Designing a minibinder against HisH

How can a small helical protein cover exposed aromatic rings while also satisfying the charged and polar groups beside them? That is the problem at this site on bacterial HisH, a subunit of imidazole glycerol phosphate synthase. Every structure and outcome here is computed, and none is measured in a laboratory.

The target sequence: MTDARPTIAIIDCAHGNLFSIAQACQRVGLEPLVTHDAGAIADAGAVILPGVGAFGTAMEEIRARNLIAPIEKAAASGRPFVGICLGMQLLFEESREFGTHGGLGLLKGDVVRFDETREEGLRSKVPQVGWNRIRPSQGETWTGNLLDGIAPDSYVYFLHSFYVRPSDPQARLALTTYGGESYCSAVQHGNIAAFQFHPERSGPIGLAIFRNLAKLVSA

The starting binder: MGAMEAFDEYLKLMDELVAKYADSDDKKAKELMEKFYMYLDKFEETGDVKYLEEAIKMAKMALAR

Computed backbone of the complex, before any changes:
């Protein structure tokens, strides 16, 4: 039993790079289980909330599959809980994506769109697509968390038009600059961590994040 | 190429692409990387392994530079 690979529940929200996330988990010795079953989520050693696409649609799907209570319980359980891309955004109280939509409210703050307006003659494309750097938030070191051992200014893969604004500055784990603006690219609050980028598509840096998750689950 | 072999190979190629090109200014390699991710998206959406095979081709072209 203790020698078995720990199970990681990957919450099945329609779209979210589920194959790539499962493959990354397997590479680091975790047993991925893509599921929307409440019991499986409750029993897993850690939970990943993935997502791509529209915030409002994802929240409708979560409600339709009766996933609110399982997610809230997993997040409160003390086990590692990880949001990826849209999954990060869903943790917050609301999003301005295509109107105003209520999120899971597990973290205080909102989700807003990048400003396409040029400042000082530069124009920012929306969405941000491609490789960009992550750096520690002021006062943060990447020691003992999911970014442990990752060098500041490492490149990771981004694909998003919206970003989170945490109300608690201590929740900010990483920052990224795009179009002259710095925004929160990773959060941590207790057992909840989340990344705006896609670790499952970020090569060795992303794999290091999954290895850190495996260490947390196995500890 | 079978599905299991393609699953293993694309991850290895992704690691190599990112290690070589993530912070690079080689525009042609970056274009091929974008196609790699586009085909991976199509695989994620459809489950059709032919898209994963196309992604592998793009990665190999970028790495052959």
């Amino acid at each position: 039993m203790t020698d078995a690979r720990p199970t990681i529940a990957i919450i099945d929200c329609a779209h979210g790079n589920l194959f790539s996330i499962a493959q990354a988990c397997q590479r680091v010795g975790l047993e991925p289980l893509v599921t929307h079953d409440a019991g499986a989520i409750a029993d897993a050693g850690a939970v990943i909330l993935p997502g791509v696409g529209a915030f409002g649609t994802a929240m409708e799907e979560i409600r339709a599959r009766n996933l609110i209570a399982p997610i809230e319980k997993a997040a409160a359980s003390g086990r590692p809980f990880v949001g990826i891309c849209l999954g990060m955004q869903l943790l917050f109280e609301e999003s301005r994506e295509f109107g105003t939509h209520g999120g899971l409210g597990l973290l205080k703050g909102d989700v807003v769109r990048f400003d396409e307006t040029r400042e000082e003659g530069l124009r920012s494309k929306v969405p941000q697509v491609g490789w960009n750097r992550i750096r520690p938030s002021q006062g943060e070191t990447w020691t003992g968390n999911l970014l442990d051992g990752i060098a500041p200014d490492s490149y990771v893969y981004f694909l998003h038009s919206f970003y989170v604004r945490p109300s608690d500055p201590q929740a900010r784990l990483a920052l990224t600059t795009y179009g002259g603006e710095s925004y929160c690219s990773a959060v941590q609050h207790g057992n909840i961590a989340a990344f705006q980028f896609h670790p499952e598509r970020s090569g060795p840096i992303g794999l290091a994040i999954f290895r850190n998750l495996a260490k947390l689950v196995s500890a | 190429m079978g599905a299991m072999e393609a699953f293993d190979e694309y991850l290895k190629l992704m690691d190599e692409l990112v290690a070589k090109y993530a912070d690079s200014d080689d525009k042609k390699a970056k274009e091929l990387m974008e196609k790699f991710y586009m085909y991976l998206d199509k695989f994620e959406e459809t489950g059709d392994v032919k898209y994963l095979e196309e992604a592998i081709k793009m990665a190999k072209m970028a790495l052959a530079r």

Each design makes one replacement in the parent, meaning the best binder so far.

1. Tyr10, in the binder's first helix, rests against target Phe19. Is Y10G predicted to improve on the parent? Result: No, the two are roughly equal, and the parent stays. Gly10 makes no steady contact, while binder Phe7 gains one with target Ser20. The tyrosine seems dispensable, perhaps because other binder residues also cover Phe19.

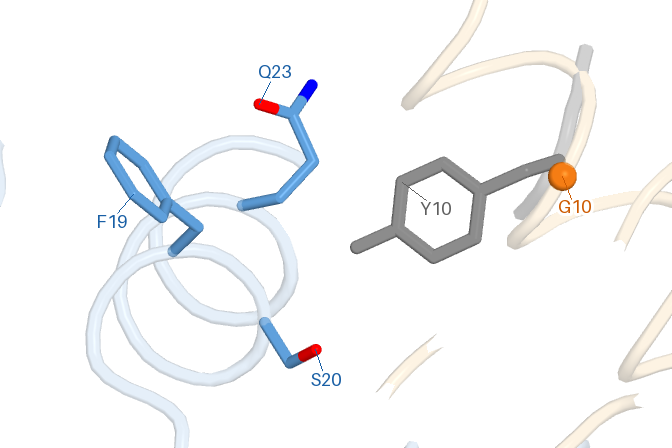
Y10G near target Phe19, Ser20 and Gln23, with the old side chain in gray, the new residue in orange and the target in blue. The close-ups each come from a single predicted structure, whose polar contacts are dashed; the text goes by what most predictions agree on, which may be fewer bonds.

2. Tyr37, in the binder's second helix, touches target Trp131, Tyr157 and Arg201 and hydrogen-bonds to the Arg201 backbone. Is it true that Y37I weakens predicted binding? Result: Yes, greatly. Of those partners, Ile37 keeps only Tyr157, and binder Ala22 loses target Trp131. New polar contacts elsewhere do not compensate. Isoleucine probably lacks the reach needed here, and it has no hydroxyl to offer.

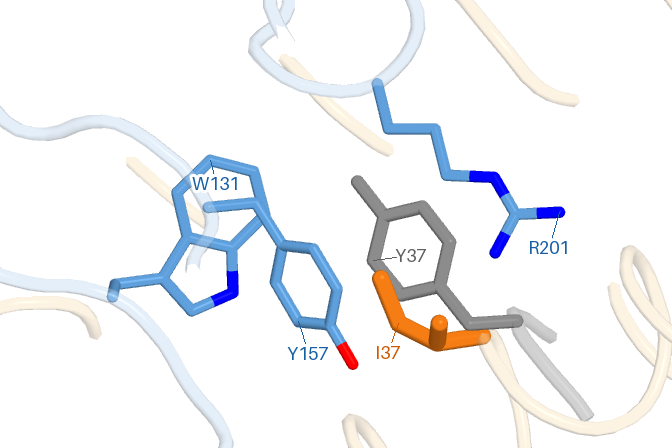
Y37I with target Trp131, Tyr157 and Arg201.

3. One turn along, binder Asp41 forms a salt bridge with target Arg201. How would you characterise the outcome of D41I? Result: Predicted binding is severely impaired. No reliable bound arrangement emerges, so there are no new contacts to read. Removing the arginine's charged partner is a plausible cause.

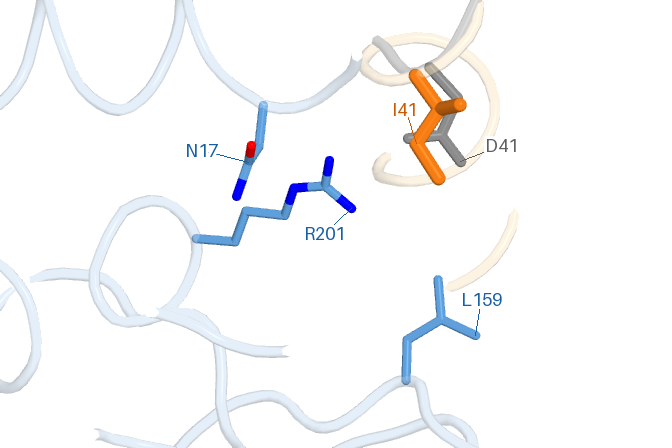
D41I with target Asn17, Leu159 and Arg201.

4. Binder Asp15, in the first helix, forms a salt bridge with target Arg27 and touches Pro204. Would you expect D15Y to beat the parent? Result: It is predicted to do about as well, and is not kept. Tyr15 lies against target Gly203, Pro204 and Leu207, and this wider packing may offset the lost salt bridge.

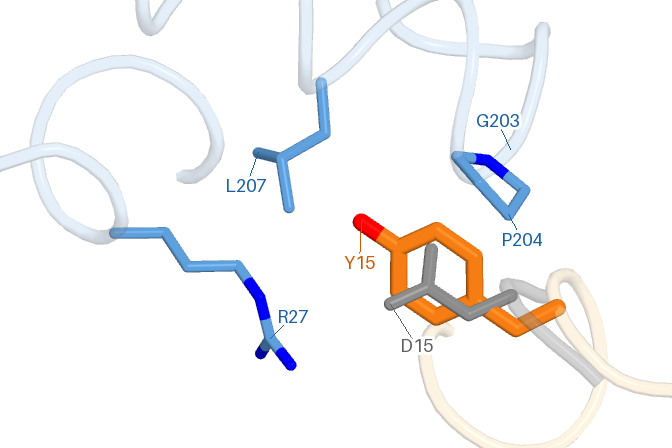
D15Y with target Arg27, Gly203, Pro204 and Leu207.

5. Binder Leu40, in the second helix, only grazes target Arg201. Would you agree with a colleague who expects L40Y to bind more poorly? Result: Predicted binding is indeed weaker. Tyr40 touches and hydrogen-bonds to target Ser20, but binder Glu44 loses its bond to that side chain, and binder Phe43 loses target Phe19. The larger ring seems to make its contact at its neighbours' expense.

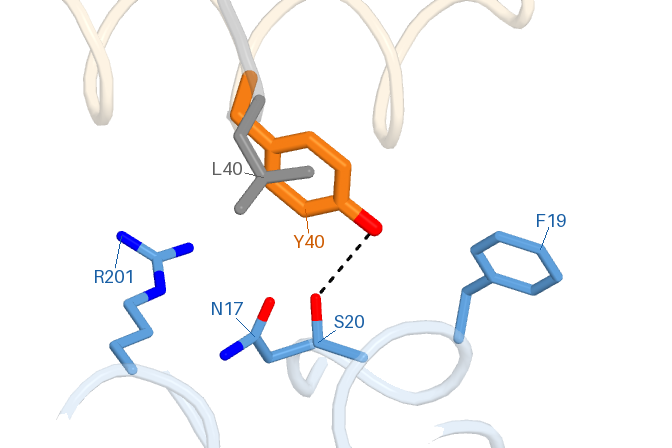
L40Y with target Asn17, Phe19, Ser20 and Arg201.

6. D41E lengthens binder Asp41, the partner of target Arg201, by one methylene group. What happens to binding? Result: It is predicted to suffer badly, and the binder cannot be placed with confidence. Since glutamate keeps the charge, this position apparently depends on where the carboxylate sits as well.

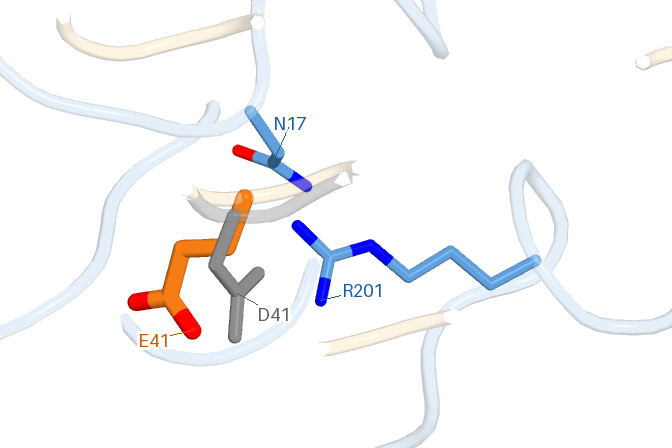
D41E with target Asn17 and Arg201.

7. D15Q puts a neutral amide in place of binder Asp15, which meets target Arg27 and Pro204. Is this a predicted improvement? Result: No, a step backward. Gln15 keeps Pro204 but loses the salt bridge. In the binder's loop, Ala22 leaves target Trp131, although Asp23 gains bonds to target Arg133 and Tyr155. Glutamine may fall short because it gives up the charge without adding tyrosine's packing.

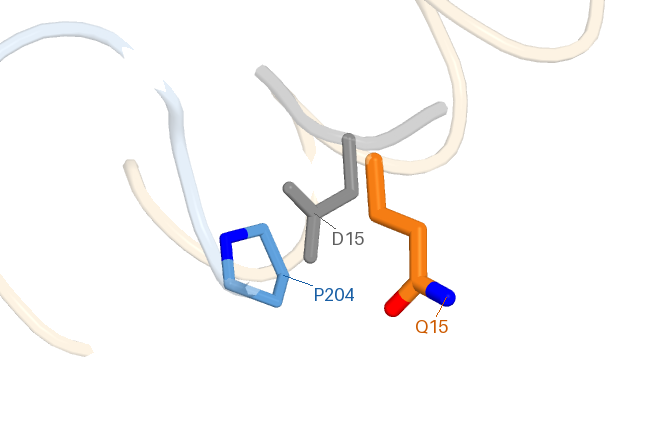
D15Q with target Pro204, the old binder laid onto the new pose.

8. Binder Ala3, early in the first helix, has no lasting contact with the target. Is it true that A3I binds more poorly in the prediction? Result: No, it is predicted to bind far more strongly, and it becomes the parent. Ile3 reaches target Phe19, while binder Met4 and Phe7 gain contacts with target Gln23 and Ser20, respectively. The larger nonpolar side chain probably helps seat this end of the helix.

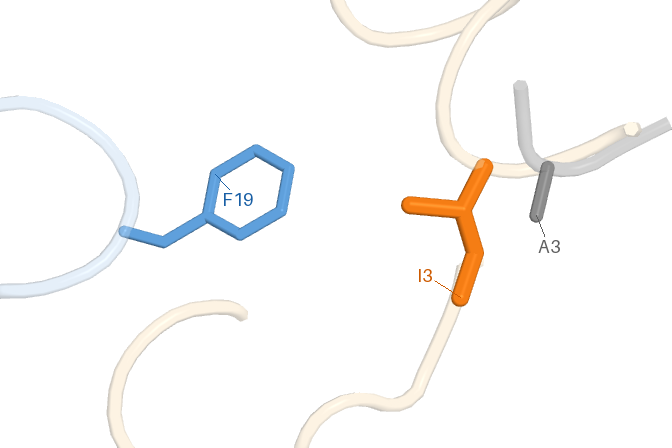
A3I with target Phe19.

9. D41S puts a small hydroxyl side chain where binder Asp41 pairs with target Arg201. How would you describe the effect? Result: Modelled binding is greatly impaired. Ser41 hydrogen-bonds to Arg201, and binder Glu44 takes up a salt bridge with it while losing its bonds to the backbone of target Leu18 and Phe19. This suggests that Asp41, by satisfying the arginine, helps Glu44 stay in place.

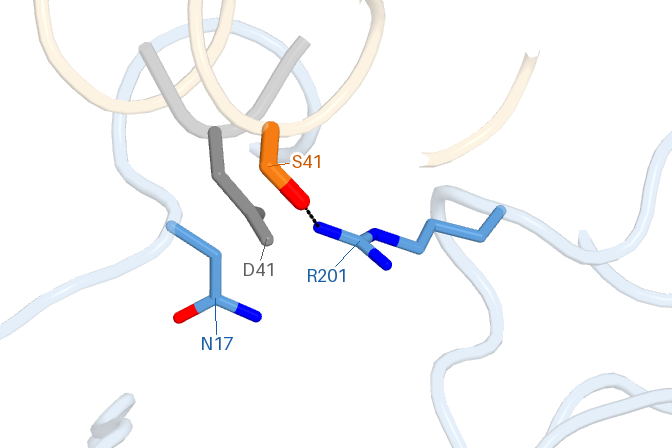
D41S with target Asn17 and Arg201.

10. In the current parent, loop residue Asp23 touches and hydrogen-bonds to target Tyr155. Is D23Y predicted to be an advance? Result: No, it fares worse. Tyr23 still lies against Tyr155, but the hydrogen bond is gone, and contact with a ring is apparently not enough to replace it.

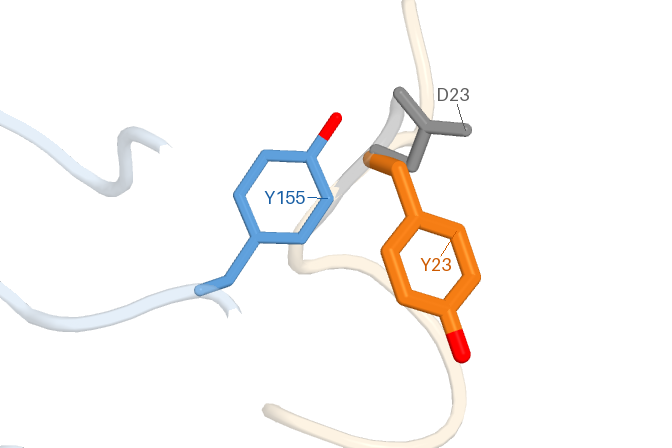
D23Y with target Tyr155.

11. Binder Val18, in the first helix, sits against target Trp131. If a colleague expects V18I to weaken binding, does the prediction agree? Result: No, predicted binding is stronger, and this design becomes the parent. Ile18 keeps Trp131 and also reaches target Ser202. One more carbon probably fills a little spare room while preserving the branched shape.

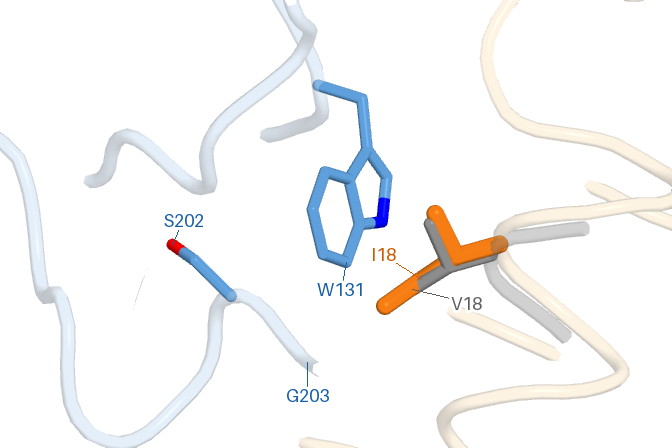
V18I with target Trp131, Ser202 and Gly203.

12. Binder Met33 meets target Trp131 from the second helix. What do you make of M33V? Result: Predicted binding improves, and the replacement is carried forward. Val33 still touches Trp131, binder Leu17 and Tyr21 now join it, and binder Tyr37 gains a hydrogen bond to the same tryptophan. The shorter side chain may let both helices close around the ring.

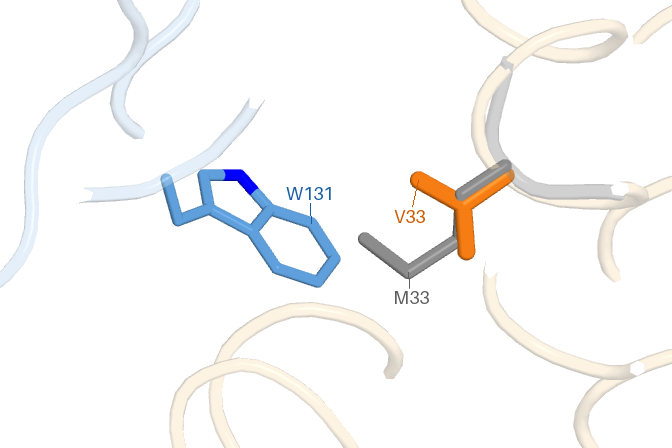
M33V with target Trp131.

13. Binder Glu44, in the second helix, touches target Asn17 and Phe19 and hydrogen-bonds to the backbone of Leu18, Phe19 and Ser20, as well as to the Ser20 side chain. Is E44W expected to improve on the parent? Result: No, the prediction is a large step backward. Trp44 lies against target Phe19, Ser20 and Gln23 without those bonds, and the binder shifts, taking its Ile3 and Phe7 off Phe19. The hydrogen bonds probably hold the binder in register.

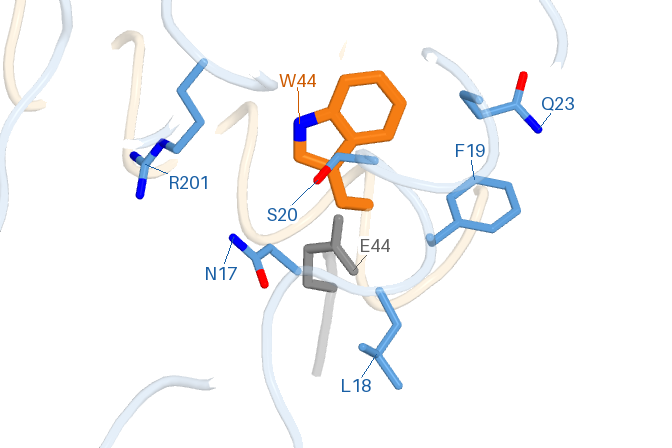
E44W with target Asn17, Leu18, Phe19, Ser20, Gln23 and Arg201.

14. E44T puts a shorter polar side chain where binder Glu44 bonds to the target backbone. Is it true that predicted binding falls? Result: Yes, steeply, and no dependable placement is found. Threonine probably lacks both the reach and the charge to engage the backbone NH groups at the start of that target helix.

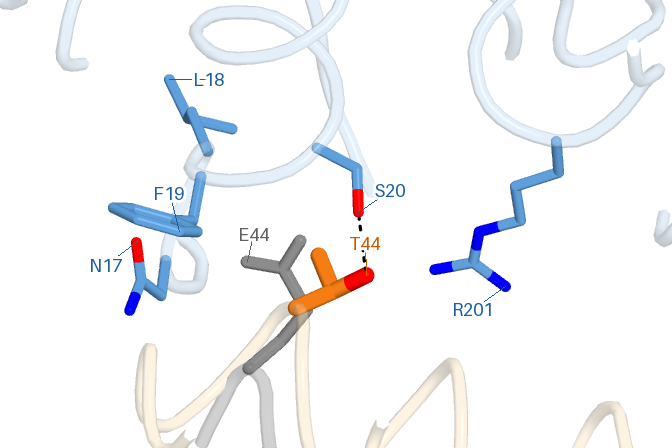
E44T with target Asn17, Leu18, Phe19, Ser20 and Arg201.

15. In this parent, binder Asp15 touches only target Pro204. How would you characterise D15N, which swaps the acid for its amide? Result: Predicted binding is essentially unchanged, and the parent stays. Asn15 keeps the same contact. With no salt bridge left to lose here, a similar shape seems sufficient.

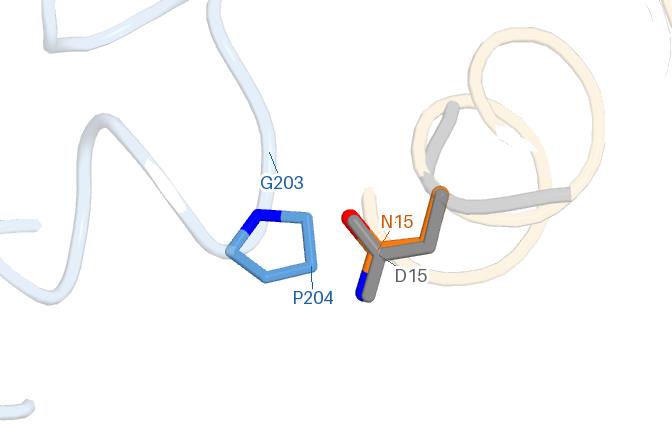
D15N with target Gly203 and Pro204.

The best design combines A3I, V18I and M33V. Its interface is modelled with confidence, and it is predicted to bind far better than the starting binder.

Its sequence: MGIMEAFDEYLKLMDELIAKYADSDDKKAKELVEKFYMYLDKFEETGDVKYLEEAIKMAKMALAR

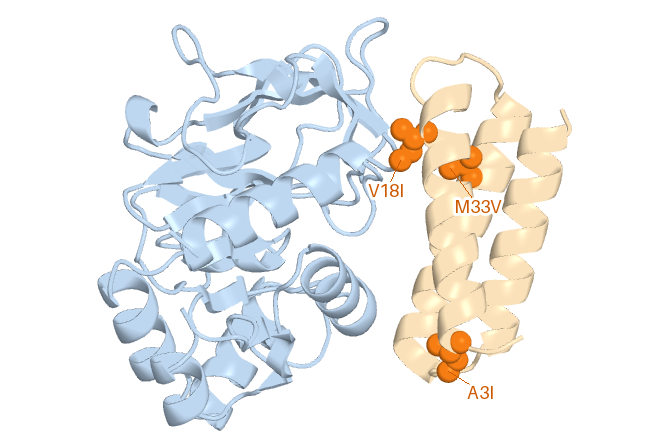
The whole final complex, with the target in pale blue, the binder in pale orange and the side chains that differ from the start as orange spheres.

So what does this target want from a binder? The predictions favor three anchors on the binder's second helix: Tyr37 to span target Trp131, Tyr157 and Arg201, Asp41 to pair with target Arg201, and Glu44 to bond to the target backbone from Leu18 to Ser20. Every replacement tried at these positions is very costly, even glutamate for aspartate.

Around these anchors, the predictions favor branched nonpolar side chains against the target's rings, with binder Ile3 on target Phe19 and binder Ile18 and Val33 on target Trp131. They also prefer the hydrogen-bonding aspartate to tyrosine at binder position 23. Binder position 10 can do without its ring, and position 15 tolerates tyrosine or asparagine in the parents tested. The changes to avoid are glutamine at 15, a bulky tyrosine at 40, and those that trade an anchor's polar bonds for packing alone.